Substitutions in a minibinder against an ArsR family regulator

The starting design is a 65-residue minibinder that lays two helices against an ArsR family transcriptional regulator from Gammaproteobacteria.

Target sequence: MSFNQILTESIRLALLQALEQDPGYSHNENILQMILASVGHDVSADRVRTELRWLEEQGLLAITTVGELLIAKVTQRGVDVALGRSRIDGIGRARP

Starting design: MSEREERIRRLKKLLKRLREFLENFGKEYASNPEAYEVNKSQTLRLIRLTERIIRELEEEERRDR

On binder helix 1, Lys13, Leu14, Arg17, Leu18, Phe21 and Tyr29 line the target helix spanning Asn30 to Ser38, mostly around Met34. On binder helix 2, Glu34 and Val38 meet target Val66, Asn39 and Gln42 supply hydrogen bonds, Arg45 forms a salt bridge, and Leu46 and Leu49 add nonpolar contacts.

All structures and outcomes are computed rather than measured, with each change judged from the modelled interface. Every mutant alters the template, meaning the best binder so far.

1. Problem: What does p.Phe21Glu do? Solution: Predicted affinity falls sharply. Phe21 rests against target Asn30 and Met34, whereas glutamate keeps only Met34. Binder Asn39 also loses its hydrogen bond to target Asn30, and new contacts with target Leu69 do not compensate. A carboxylate probably suits this largely nonpolar site poorly.

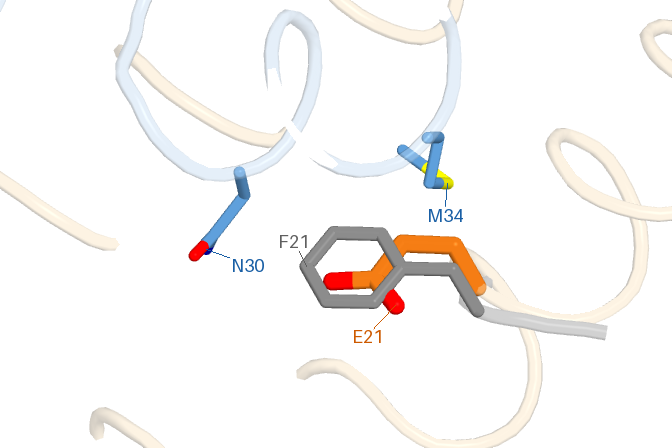
Binder p.Phe21Glu, with the old side chain gray, the new one orange, and target Asn30 and Met34 blue. Here and below, any dashes link polar atoms that lie close in one sampled model; a bond that most other predictions lack is treated as absent in the text.

2. Problem: How does p.Gln42Arg with p.Arg45Lys fare? Solution: The pair is predicted to be severely damaging. In the template, Gln42 hydrogen-bonds to target Asn28 and Arg45 pairs with target Asp22. The mutant cannot be placed reliably, so disruption of these polar contacts is only an inference, and neither substitution can be singled out.

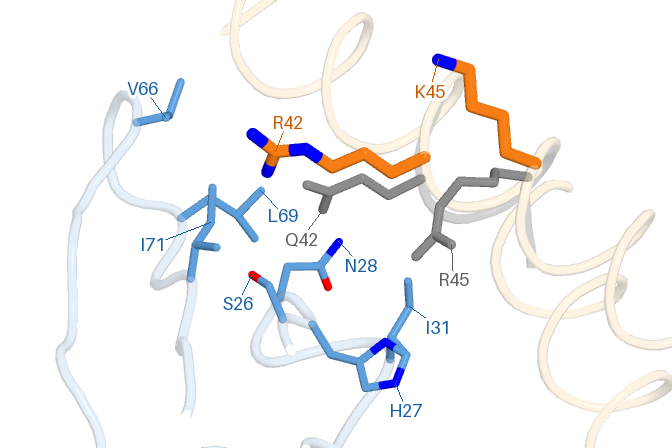
Substitutions p.Gln42Arg and p.Arg45Lys, overlaid on the template's pose near target His27, Asn28 and Ile31.

3. Problem: What follows from p.Leu18Trp? Solution: It is predicted to diminish binding greatly. Leu18 touches target Met34, but the mutant has no dependable bound arrangement. Tryptophan is also hydrophobic, so its bulk may be the difficulty.

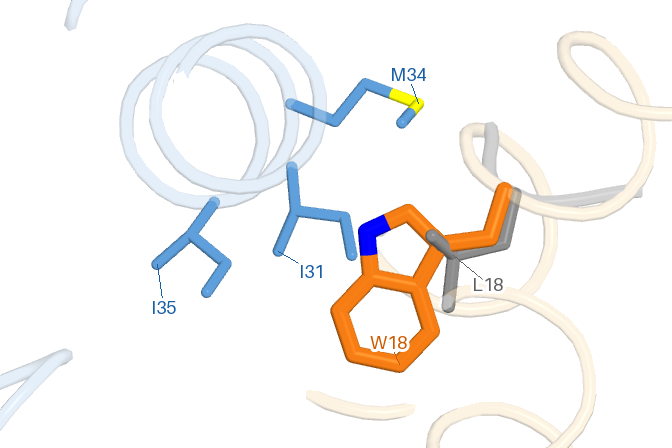
Substitution p.Leu18Trp, overlaid on the template's pose beside target Ile31, Met34 and Ile35.

4. Problem: What is the effect of p.Asn39Asp? Solution: It is predicted to be tolerated, and the template stays. Aspartate preserves the hydrogen bonds to target Asn28 and Asn30 and the contact with Leu69, plausibly because it is similar in size and can accept bonds from those amides.

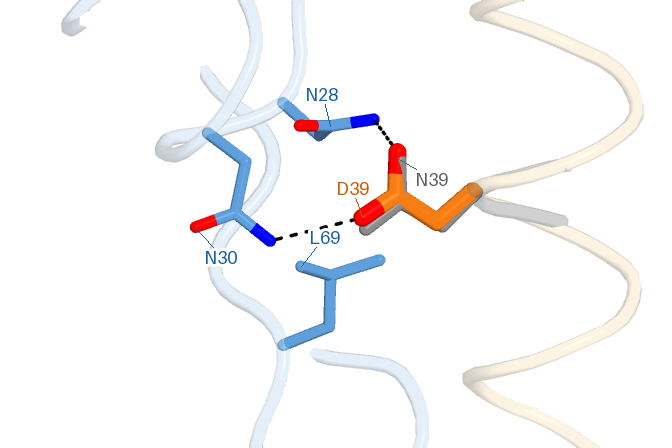
Substitution p.Asn39Asp with target Asn28, Asn30 and Leu69.

5. Problem: What happens with p.Tyr29Thr plus p.Val38Phe? Solution: Predicted affinity falls steeply. Tyr29 hydrogen-bonds to target Asn30 and Val38 lies against target Val66, while the mutant's placement is uncertain. Threonine may be too short or phenylalanine too large, but their effects are not separated.

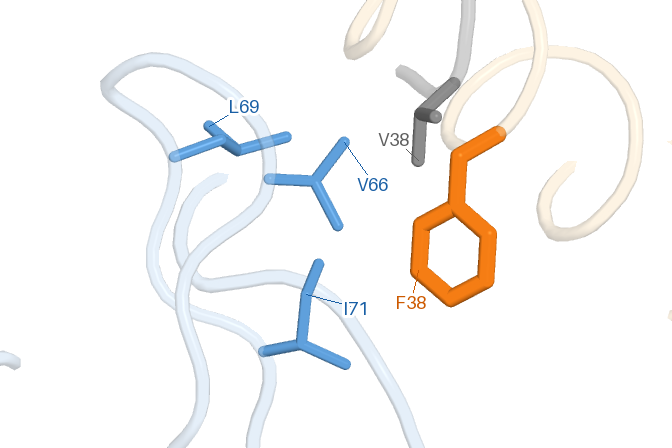
Substitution p.Val38Phe with target Val66, Leu69 and Ile71.

6. Problem: How does p.Leu46Phe fare? Solution: It is predicted to boost binding, and this mutant becomes the template. Phenylalanine keeps leucine's contacts with target His27 and Ile31 and also reaches Ile35, while binder Lys13 leaves target Ser38. The ring's broader reach may help in this setting, though the contacts alone do not establish the cause.

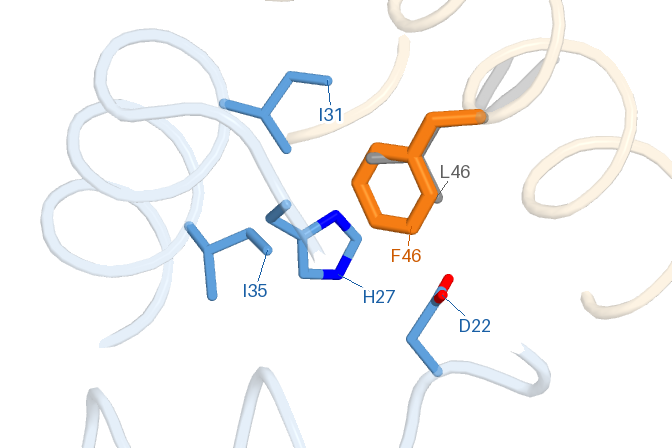
Substitution p.Leu46Phe with target Asp22, His27, Ile31 and Ile35.

7. Problem: With Phe46 in place, what does p.Asn39Asp do? Solution: Predicted affinity is essentially unchanged, so Asn39 stays. Either side chain bonds to target Asn28 and Asn30 and touches Leu69, suggesting that geometry matters more here than charge.

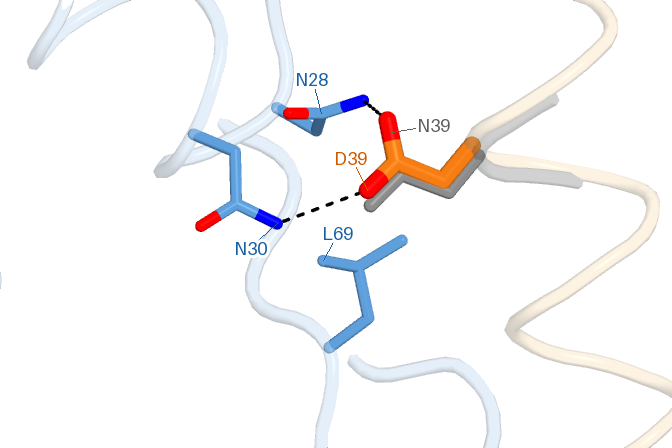
Substitution p.Asn39Asp beside target Asn28, Asn30 and Leu69.

8. Problem: What comes of p.Arg17Leu with p.Gly26Leu? Solution: The pair is predicted to be advantageous, and both enter the template. Arg17 touches target Met34 and Ala37, whereas Leu17 keeps only Met34. Binder Lys13 now bonds to the backbone of target Ala37 and regains Ser38, and binder Tyr29 settles against target Asn30. Position 26 makes no lasting target contact either way. Leucine might suit the methionine surface at 17 or steady the helix at 26, but neither can be credited alone.

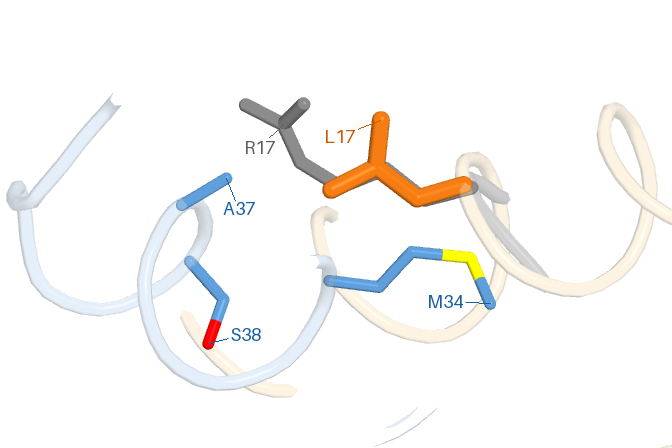
Substitution p.Arg17Leu with target Met34, Ala37 and Ser38.

9. Problem: What do p.Phe21Leu and p.Ala35Ile do together? Solution: Predicted affinity falls, and neither is kept. Leu21 retains target Asn30 and Met34 and adds Ile31. Ile35 meets target Gly67, where alanine only grazes Val66 and Leu69. Binder Tyr29, however, loses its hold on target Asn30 and Leu69, hydrogen bond included, which may outweigh the additions.

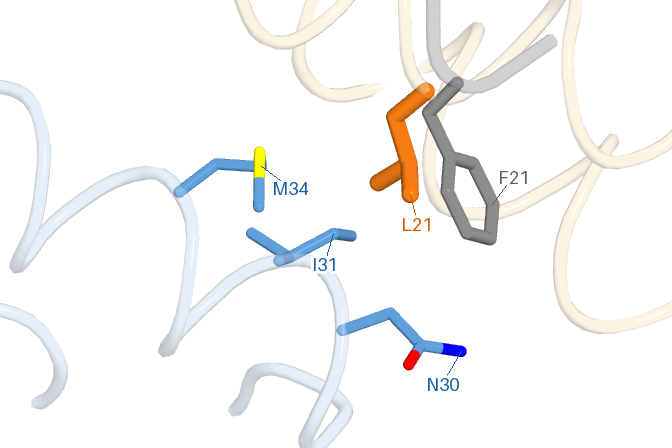
Substitution p.Phe21Leu with target Asn30, Ile31 and Met34.

10. Problem: How does p.Asn32Val with p.Leu49Gln fare? Solution: The pair is predicted to be tolerated but is not adopted. Binder loop position 32 still only brushes target Gly67. Leu49 sits against target Pro23, while glutamine skims it and Asp22, so close packing here seems dispensable.

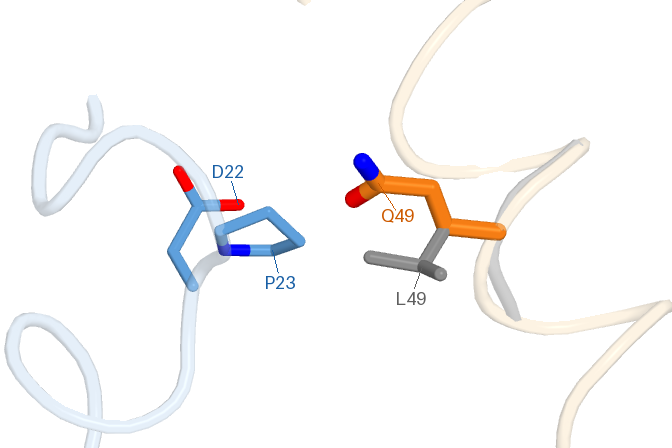
Substitution p.Leu49Gln with target Asp22 and Pro23.

11. Problem: What follows from p.Leu18Lys plus p.Asn32Thr? Solution: Together they are predicted to be highly damaging. Leu18 contacts target Met34 and Asn32 grazes target Gly67 and Glu68, but the mutant yields no trustworthy placement. Burying a charge near Met34 is a plausible cause, although it is not tested alone.

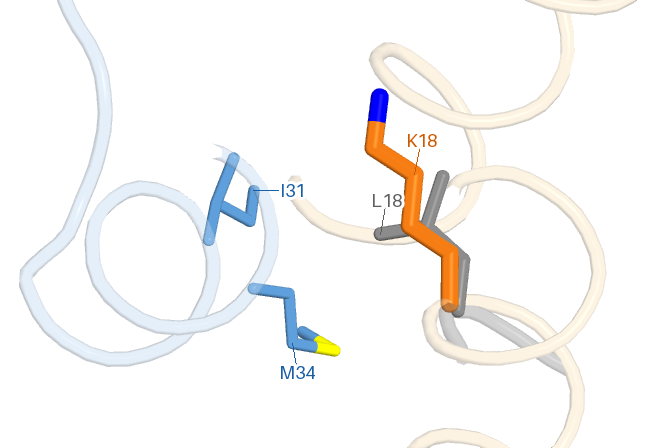
Substitution p.Leu18Lys, overlaid on the template's pose beside target Ile31 and Met34.

12. Problem: What is the effect of p.Leu17Met with p.Glu34Pro? Solution: Predicted affinity holds steady, and the template stands. Met17 extends leucine's contact with target Met34 to Ala37 and Ser38, while Pro34 largely gives up glutamate's contact with target Val66. The effects may be small or may cancel.

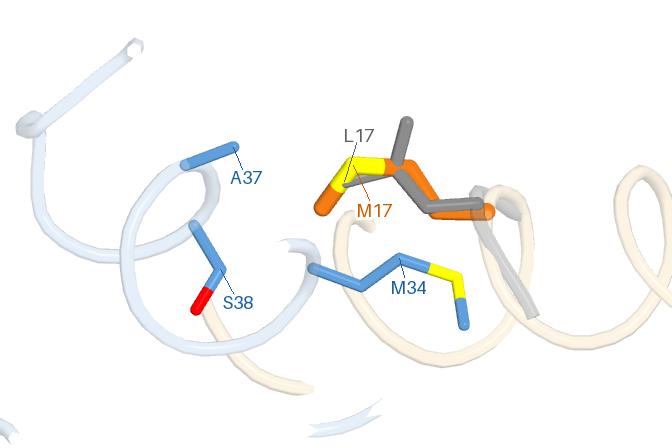
Substitution p.Leu17Met with target Met34, Ala37 and Ser38.

13. Problem: What does p.Lys13Asn do? Solution: It is predicted to be neutral and is not retained. Lysine bonds to the backbone of target Ala37 and touches Ser38, whereas asparagine makes no persistent contact. Those interactions apparently add little, perhaps because water competes for the hydrogen bond.

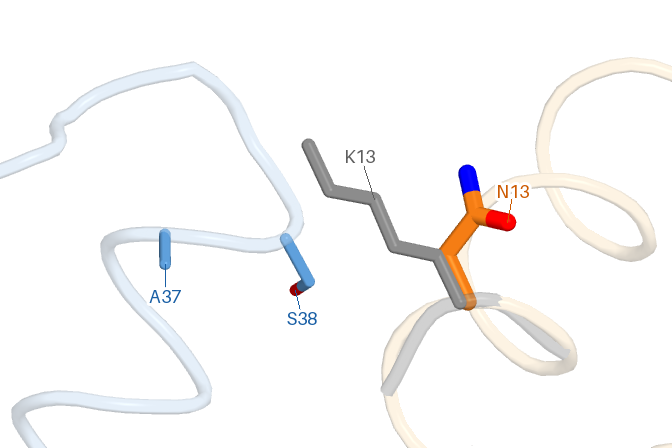
Substitution p.Lys13Asn with target Ala37 and Ser38.

14. Problem: What comes of p.Arg10Leu with p.Ala35Val? Solution: Predicted binding hardly moves, leaving the template in place. Either residue at 10 just brushes target Ser38. Val35 sits more snugly than alanine against target Val66 and Leu69, but binder Tyr29 loses packing and binder Lys13 its hydrogen bond, possibly an even trade.

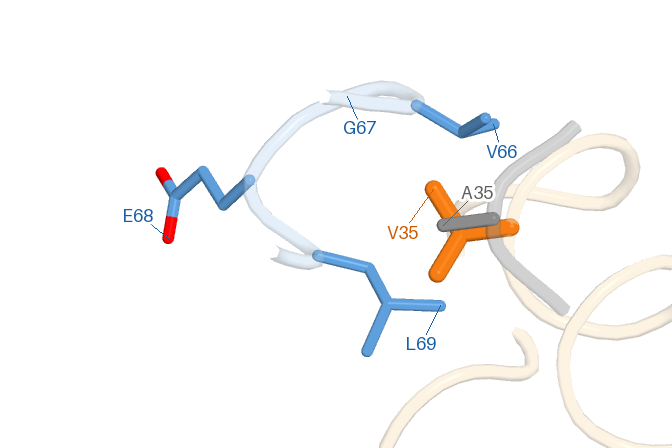
Substitution p.Ala35Val with target Val66, Gly67, Glu68 and Leu69.

15. Problem: How does p.Glu28Gln with p.Phe46Ser fare? Solution: The pair is predicted to be tolerated, though not carried forward. Position 28 has no stable target contact in either form. Serine only grazes target His27 and Ile31 and loses the ring's contact with Ile35. The contacts do not explain why this costs so little, which cautions against calling Phe46 essential.

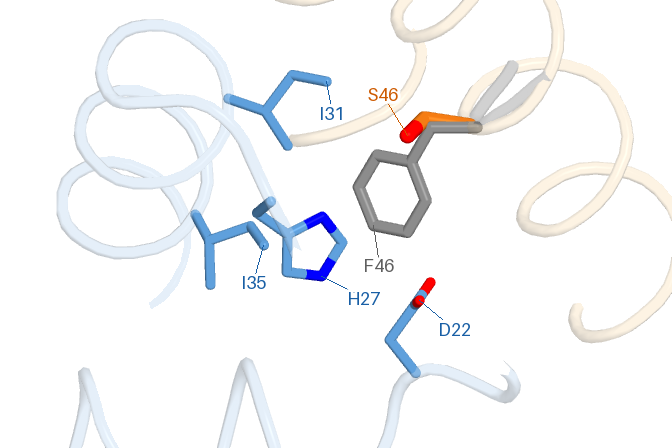
Substitution p.Phe46Ser with target Asp22, His27, Ile31 and Ile35.

16. Problem: What happens with p.Leu49Phe? Solution: Predicted affinity stays level, so Leu49 remains. Both side chains lie against target Pro23, and the larger ring finds no new partner.

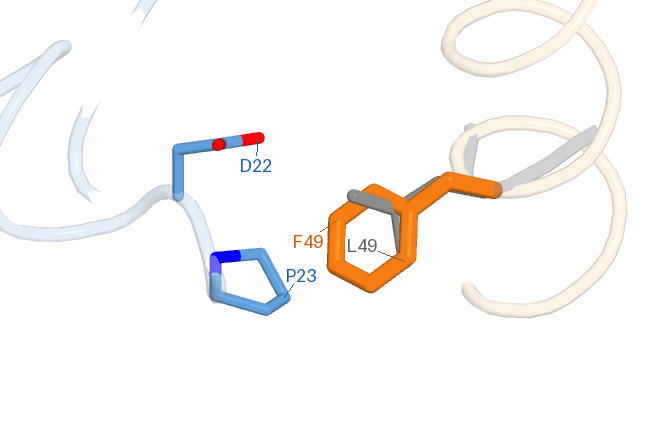
Substitution p.Leu49Phe with target Asp22 and Pro23.

The best design overall is mutant 8, carrying p.Arg17Leu, p.Gly26Leu and p.Leu46Phe. Its interface is modelled with confidence, and its predicted binding is far better than the starting design's.

Final design: MSEREERIRRLKKLLKLLREFLENFLKEYASNPEAYEVNKSQTLRFIRLTERIIRELEEEERRDR

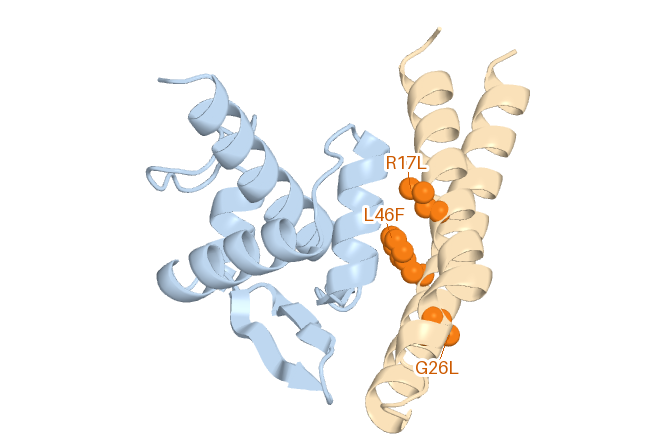
The final complex, with the target pale blue, the binder pale orange, and side chains that differ from the start as orange spheres.

The predictions favor a nonpolar binder face around target Met34, made of Leu14, Leu18, Phe21 and leucine or methionine at 17, with Leu26 in the same helix. Beside it, the best design hydrogen-bonds to target Asn28 and Asn30 through Tyr29, Gln42 and Asn39, where aspartate serves equally. It also keeps binder Val38 against target Val66 and binder Arg45 opposite target Asp22. Support for positions 17, 26, 29, 38, 42 and 45 comes only from paired substitutions, and Leu14 is untested.

At binder position 46, phenylalanine is favored over leucine, although serine is tolerated in one pairing. Positions 10, 13, 28, 34 and 49 appear permissive. The predictions argue against charge at 21, bulk and probably charge at 18, and changes that disturb the hydrogen bonds to target Asn28 and Asn30.